# Notes on a Binder for an S-Protein Homolog

One phenylalanine, held out on a loop, dominates this site. It is large, flat and greasy, and a binder that covers it hides a good deal of water-shy surface at once. The target is an S-protein homolog from *Nepenthes gracilis*; the sequence shown may be one domain of it.

Target sequence: MGTRLYFYLSFFFLSFFCFDLQPTLAKFPTYNVTIINALPDEALLDLRCRSKDDDLGHHTPAFRQSYSWRFRVNFLGSTLYYCSFNWIHGHLTFDAFDNRNPKLRGACGYGDERICLWTAAGDSVNLKDYSTGTIILKYNWEH

That phenylalanine is F75. Around it lay L76 and S78 on the same loop, F28 and L25 to one side, and a greasy helical stretch including F13 and F17, with the acidic D20 at its end. K52 offered a positive charge.

The starting design was a minibinder of three helices.

Starting design: DPDKEAAAAQMRTLRAKARQAKGNPELKRRLIAILQAQIKRGEKEPDLDDVEQDHLASLRELLKEVEAQ

The predicted pose of the binder on its target:
Amino acid sequence: MGTRLYFYLSFFFLSFFCFDLQPTLAKFPTYNVTIINALPDEALLDLRCRSKDDDLGHHTPAFRQSYSWRFRVNFLGSTLYYCSFNWIHGHLTFDAFDNRNPKLRGACGYGDERICLWTAAGDSVNLKDYSTGTIILKYNWEH
Amino acid sequence: DPDKEAAAAQMRTLRAKARQAKGNPELKRRLIAILQAQIKRGEKEPDLDDVEQDHLASLRELLKEVEAQ
């Protein structure tokens, strides 16, 4: 009983030791940021996403189509992609990925391939937890 | 500079872990493995900029310190 409990507490302590380093250091997962066009009336979504080092260019996914890209977080742990969205009823600029935002990263899962799923809907652009479907981040359109 | 801020935050966390690992061989081993993995990652990156080179040097220095304690 005592040996079992000590062993259990030892594993728990070691897990906490590595926990706050895990997003940048433990394993190097691939992130997939996917943007789905769910706009009403089959509206086109014009999007452009950029980081410090990459400009992904303009893309216009049609209704129910998506645009996605894959990356690993940079060596410094500072990877950020920001996106500009435009459609006939609104526009928005927002951070589609920021490695320093644990709430955002948690929505993308914890495996080797992590999927950050953004939906552009008529009322908002939202990030859903990939496993539960719960909205984690929500941004209203600017008009 | 967001790159400098991110690198500095990583080093503050690692140095705190180094202090936690003093006198604890199991934590020391884990920290050494983490530092070695991060250094190897930096060494595989092509065309490191000045901030990245400084960060790699800081990681190497900390690894030597942890190995010596």

Its helix 3 covered F75 with E52, H55, L56 and L59. Helix 2 ran from L27 and L31, near F17, to Q38 and R41, near F75 and F28. Helix 1 contributed K17, which paired with the target's D20, and D3, which paired with K52. Nothing here was measured at the bench: the structures and the verdicts on binding are all computed.

## Helix 1 and helix 2 beside F75

The opening candidate carried Q10L, in the binder's helix 1. All told, the Q10L variant was predicted to bind the target more weakly, by a plain margin, so the starting design remained the incumbent. Q10 had made only glancing contact with the target's L25, F75 and L76. The model gave no reliable placement for L10, and such slight contacts do not explain the loss.

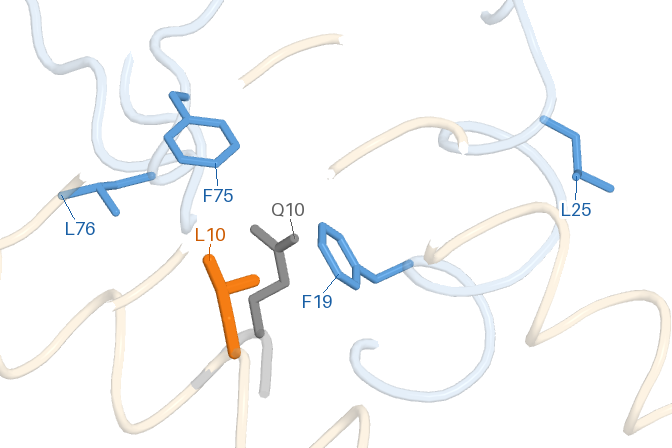
Close-up of Q10L, with the old side chain in gray, the new one in orange and the target's F19, L25, F75 and L76 in blue. Dashes in these pictures mark polar contacts in a single prediction; the discussion ignores those that don't recur across predictions.

The next candidate joined two helix 2 mutations, L31Y + R41F. In the presence of L31Y + R41F, predicted binding to the target appeared greatly diminished, and the incumbent stood. L31 had rested on the target's F17, while R41 had lain along F28 and hydrogen-bonded to the backbone of T24 and V73. Phenylalanine cannot make those side-chain hydrogen bonds, which may be part of the cost. The new pose was too uncertain to read, and the pair cannot be split.

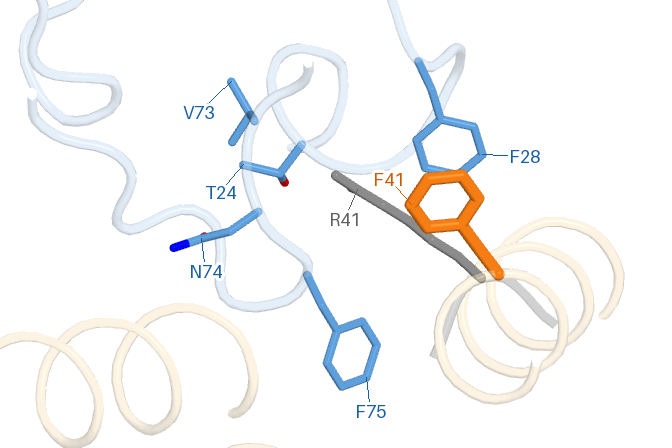
Close-up of R41F, laid onto the earlier design's pose, with the target's T24, F28, V73, N74 and F75.

Position 10 came up again as Q10D. Taken on its own, Q10D appeared to disfavor binding in the predictions, again plainly, and was not kept. Aspartate is shorter than glutamine and carries a negative charge, a doubtful match for the greasy L25, F75 and L76 nearby. That is only an inference, since the model did not settle on a position for D10.

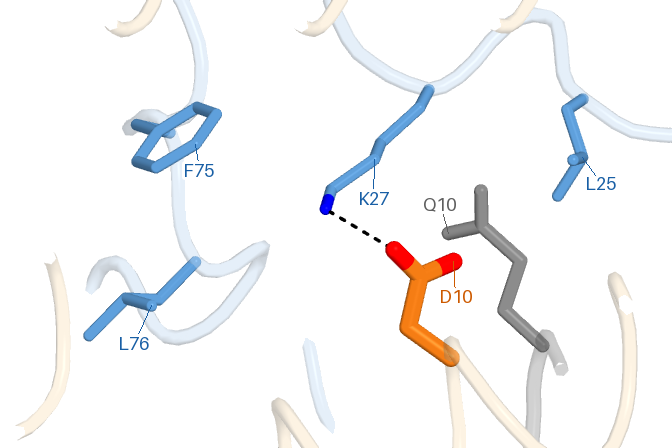
Close-up of Q10D near the target's L25, K27, F75 and L76.

## Helix 3 and helix 2 over F75

E52H changed a helix 3 residue. Following E52H, this binder was predicted to bind the target far more weakly, and the incumbent was unchanged. E52 had lain against the target's F75 and L76, with no charged partner on the target. Histidine's contacts could not be read with any confidence, and the old ones do not account for so large a drop.

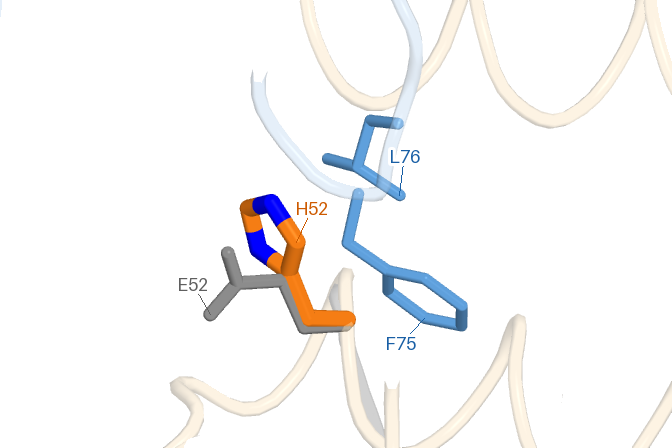
Close-up of E52H, laid onto the earlier design's pose, with the target's F75 and L76.

Q38E altered a single group on helix 2, trading a neutral amide for a negative charge at nearly the same size. With Q38E introduced, the predicted verdict for binding was severe impairment, and the mutation was dropped. Q38 had touched the target's L25 and F75 and hydrogen-bonded to the backbone of F75. With shape almost constant, the added negative charge is the likely suspect, although the contacts of E38 itself were left unresolved.

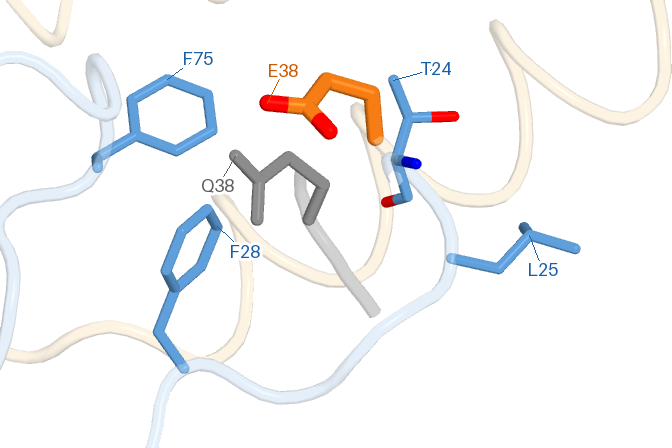
Close-up of Q38E near the target's T24, L25, F28 and F75.

## The D20 corner and the binder's N-terminal end

K17E + H55Y paired a helix 1 mutation with one on helix 3. All told, the K17E + H55Y variant was predicted to bind the target much more weakly, and the incumbent held. K17 had formed a salt bridge with the target's D20, lain on F17 and hydrogen-bonded to its backbone. Glutamate would put a negative charge where a positive one had faced D20, so repulsion is a reasonable inference. H55 had covered F75 and L76; its share of the loss is unknown, and neither new side chain was placed reliably.

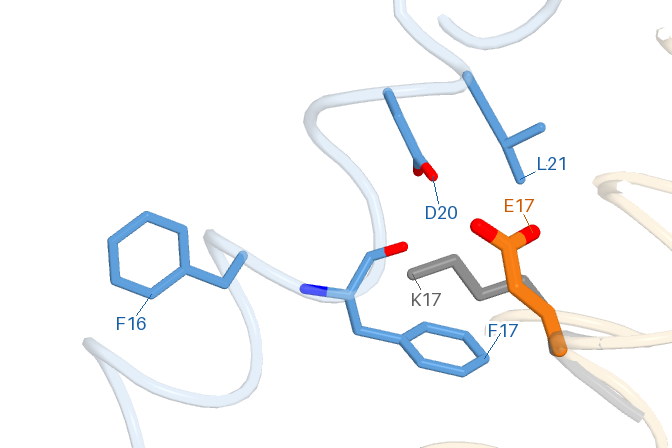
Close-up of K17E, laid onto the earlier design's pose, with the target's F16, F17, D20 and L21.

P2R replaced a proline near the start of helix 1. In the presence of P2R, predicted binding to the target appeared greatly enhanced, and this candidate became the incumbent. P2 had made only light contact with the target's S78 and R100. R2 formed a salt bridge with D98, hydrogen-bonded to the backbone of S78 and T79, and lay against S78, L80 and R100. The new pairing with D98 probably outweighed having another positive charge, R100, close by. Some contacts to L14 from the binder's E26 and L27 were lost along the way.

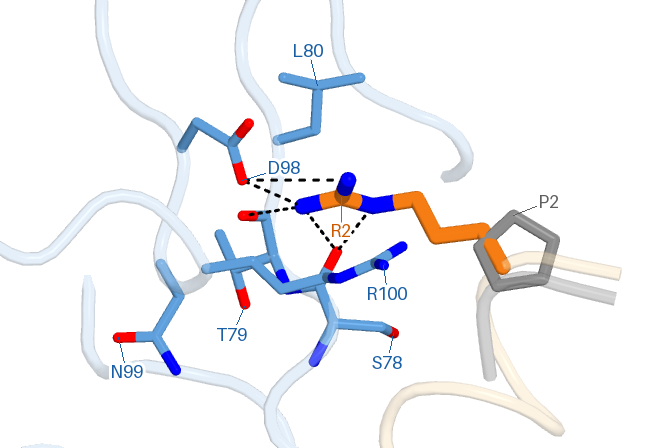
Close-up of P2R with the target's S78, T79, L80, D98, N99 and R100.

E5R sat one turn further along helix 1. Taken on its own, E5R appeared to be binding-neutral in the predictions, and the incumbent was kept. E5 had formed a salt bridge with the target's R100. R5 gave up that attraction and brought like charges together, yet its long side chain still rested on R100, which may have made up the difference.

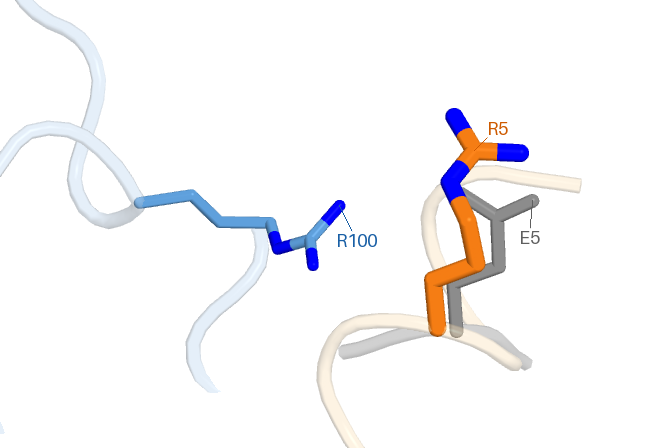
Close-up of E5R beside the target's R100.

## The F28 side and the loop after helix 2

R41E returned to the far end of helix 2. Following R41E, this binder was predicted to bind the target more weakly, by a plain margin, and the incumbent stayed. R41 had touched the target's F28, N74 and F75 and hydrogen-bonded to the backbone of V73; E41 kept only F28. The whole pose shifted, bringing the binder's Q38 onto F28 as well. The lost hydrogen bond and reduced contact plausibly explain the result.

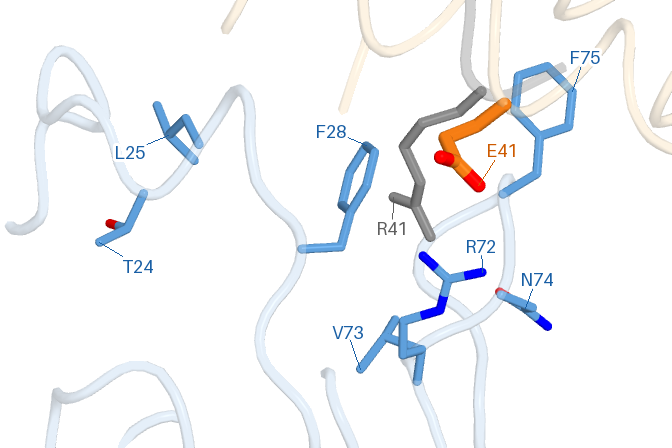
Close-up of R41E near the target's T24, L25, F28, R72, V73, N74 and F75.

Q38K gave position 38 a positive charge. With Q38K introduced, the predicted verdict for binding was a plain improvement, and the mutation was carried forward. On paper the trade looked poor: Q38 had rested on the target's F75 and bonded to its backbone, whereas K38 only grazed it. A positive charge can sit comfortably near aromatic rings, which may suit this spot better than the negative charge of E38 did. Elsewhere, the binder's A6 gained contact with R100.

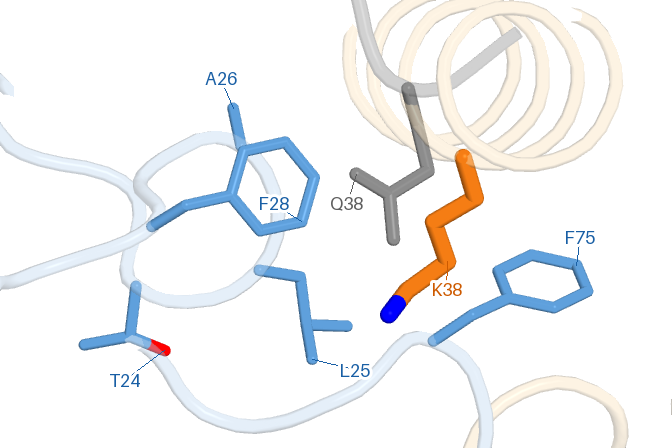
Close-up of Q38K near the target's T24, L25, A26, F28 and F75.

R30Y + E45L changed helix 2 and the loop that follows it. All told, the R30Y + E45L variant was predicted to bind the target more strongly, by a plain margin, and it became the incumbent. R30 had lain on the target's F17; Y30 reached both F13 and F17. E45 had scarcely met F75, and L45 settled against it. Both mutations put greasier side chains beside aromatic ones, a likely help, but their shares cannot be separated. The pose also shifted, and K38 now lay on F28.

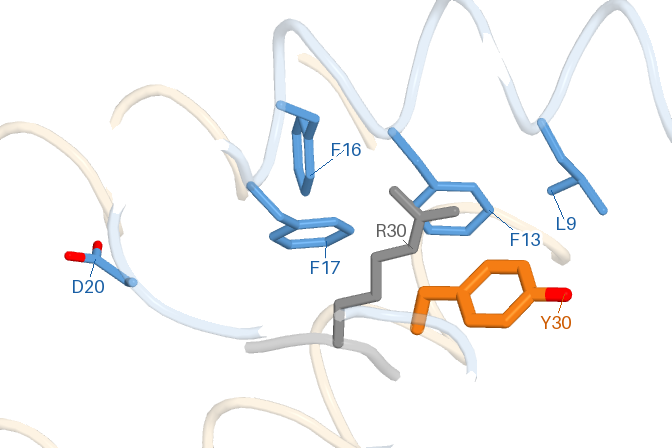
Close-up of R30Y with the target's L9, F13, F16, F17 and D20.

## Helix 1 against R100, and the turn into helix 2

E5L removed the charge at position 5. In the presence of E5L, predicted binding to the target appeared unaffected, and the incumbent was retained. The salt bridge from E5 to the target's R100 was gone, but L5 still lay against R100. As with E5R, continued contact may have offset the lost attraction.

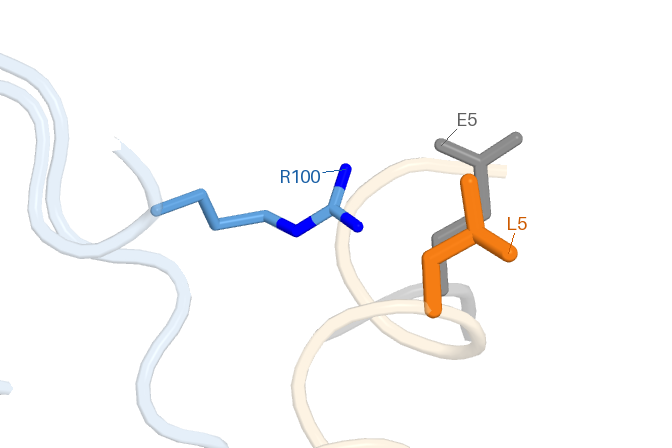
Close-up of E5L beside the target's R100.

R2P + A37F restored the original proline at position 2 and enlarged a small helix 2 residue. Taken together, R2P + A37F appeared to disfavor binding strongly in the predictions, and the incumbent stood. Proline could not replace the salt bridge from R2 to the target's D98, nor its hydrogen bonds to the backbone of S78 and T79. That loss fits the earlier gain from P2R. A37 had rested on F28, and whether the bulk of F37 did further harm is unclear, because its placement was unreliable.

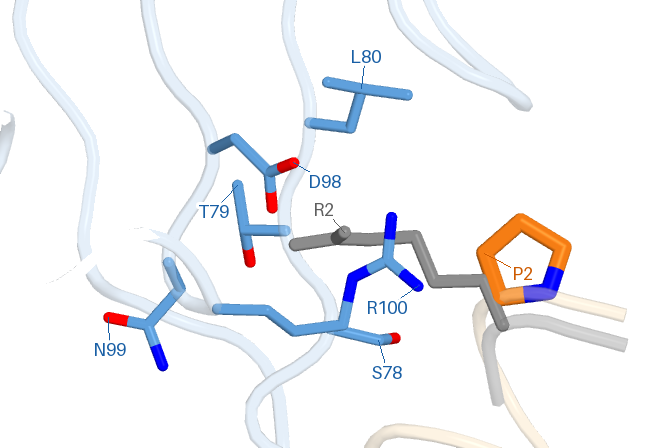
Close-up of R2P with the target's S78, T79, L80, D98, N99 and R100.

D3S + A37K touched helix 1 and helix 2. Following D3S + A37K, this binder was predicted to bind the target more weakly, by a plain margin, and neither mutation was kept. D3 had formed a salt bridge with the target's K52, hydrogen-bonded to S78 and lain on L76; S3 kept only faint contact with L76 and S78. K37 stayed on F28 and added A26, including a hydrogen bond to its backbone. The lost charge pairing at D3 is the likelier cost, though the two were never tested apart.

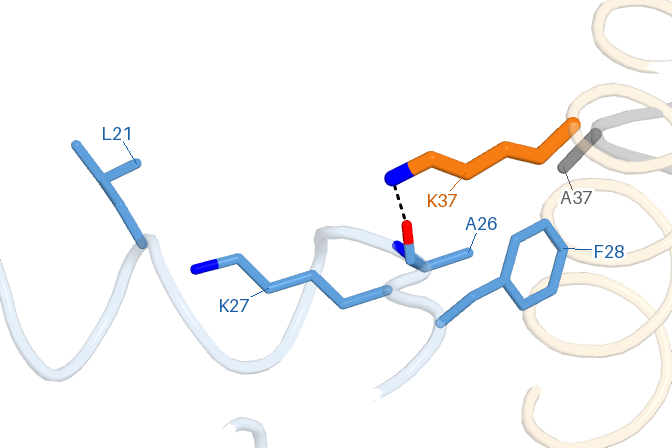
Close-up of A37K with the target's L21, A26, K27 and F28.

E5T + Q10K combined two helix 1 positions. With E5T + Q10K introduced, the predicted verdict for binding was plain impairment, and the incumbent remained. T5 lost the salt bridge to the target's R100 but still touched it, while K10, like Q10, only brushed L76 and G77. Since E5R and E5L had each been neutral, suspicion leans toward Q10K, without proof.

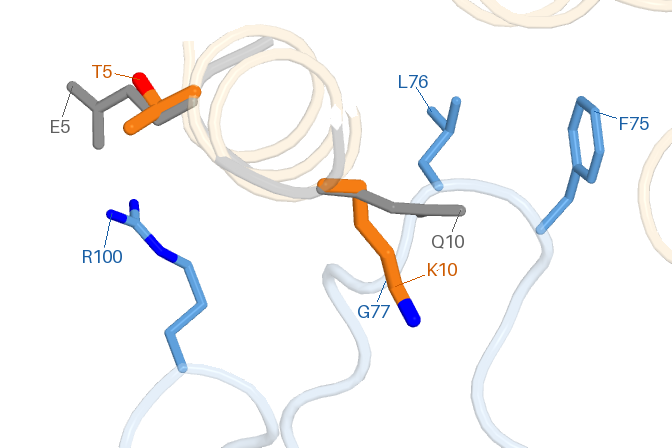
Close-up of Q10K + E5T with the target's F75, L76, G77 and R100.

N24L lay in the loop between helices 1 and 2. All told, the N24L variant was predicted to bind the target far more weakly, and it was set aside. N24 had no steady contact with the target, so the interface does not explain the drop. An exposed greasy side chain may have disturbed the binder's own turn.

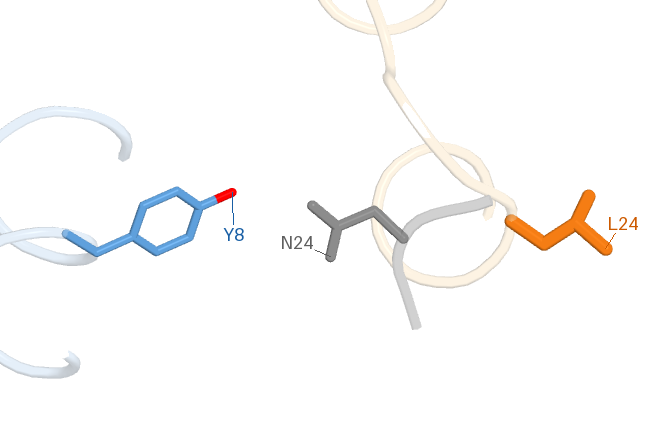
Close-up of N24L, laid onto the earlier design's pose, with the target's Y8.

## The assembled interface

The overall best was therefore the candidate carrying P2R + Q38K + R30Y + E45L, predicted to bind far more strongly than the starting design.

Final design: DRDKEAAAAQMRTLRAKARQAKGNPELKRYLIAILQAKIKRGEKLPDLDDVEQDHLASLRELLKEVEAQ

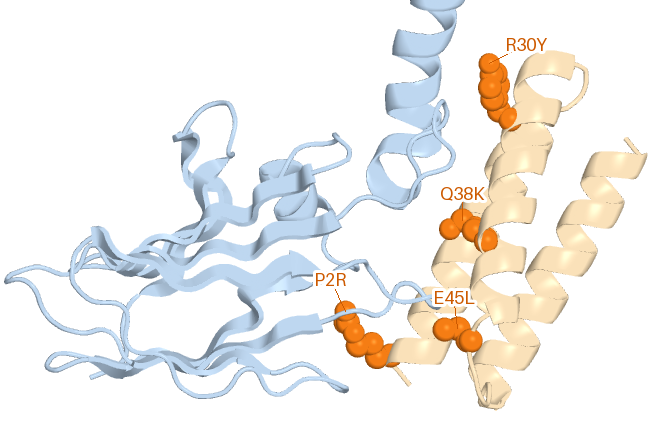
The whole final complex, target in pale blue and binder in pale orange, with the side chains that differ from the start as orange spheres.

## What this target wants from a binder

The predictions favor a binder that covers F75 and L76 broadly. In the final model, helix 3 did this with V51, E52, H55, L56 and L59, and L45 added to it. E52 is best left alone, given how badly E52H fared.

At the N-terminal end, they favor charges matched to the target: a positive side chain at position 2 for D98, and probably a negative one at position 3 for K52. Position 5, beside R100, looked tolerant of glutamate, arginine or leucine.

Along helix 2, they favor arginine at position 41, which reaches F28 and the backbone of V73, and lysine rather than glutamate at position 38. An aromatic residue at position 30 suits F13 and F17, although R30Y was only tried together with E45L. A small residue at position 37 is the cautious choice, since neither larger one was tested alone.

What to avoid is a negative charge at positions 38 and 41, and probably at 17, close to D20. Q10 and N24 are best kept too: no replacement at either helped, even though neither residue held the target firmly.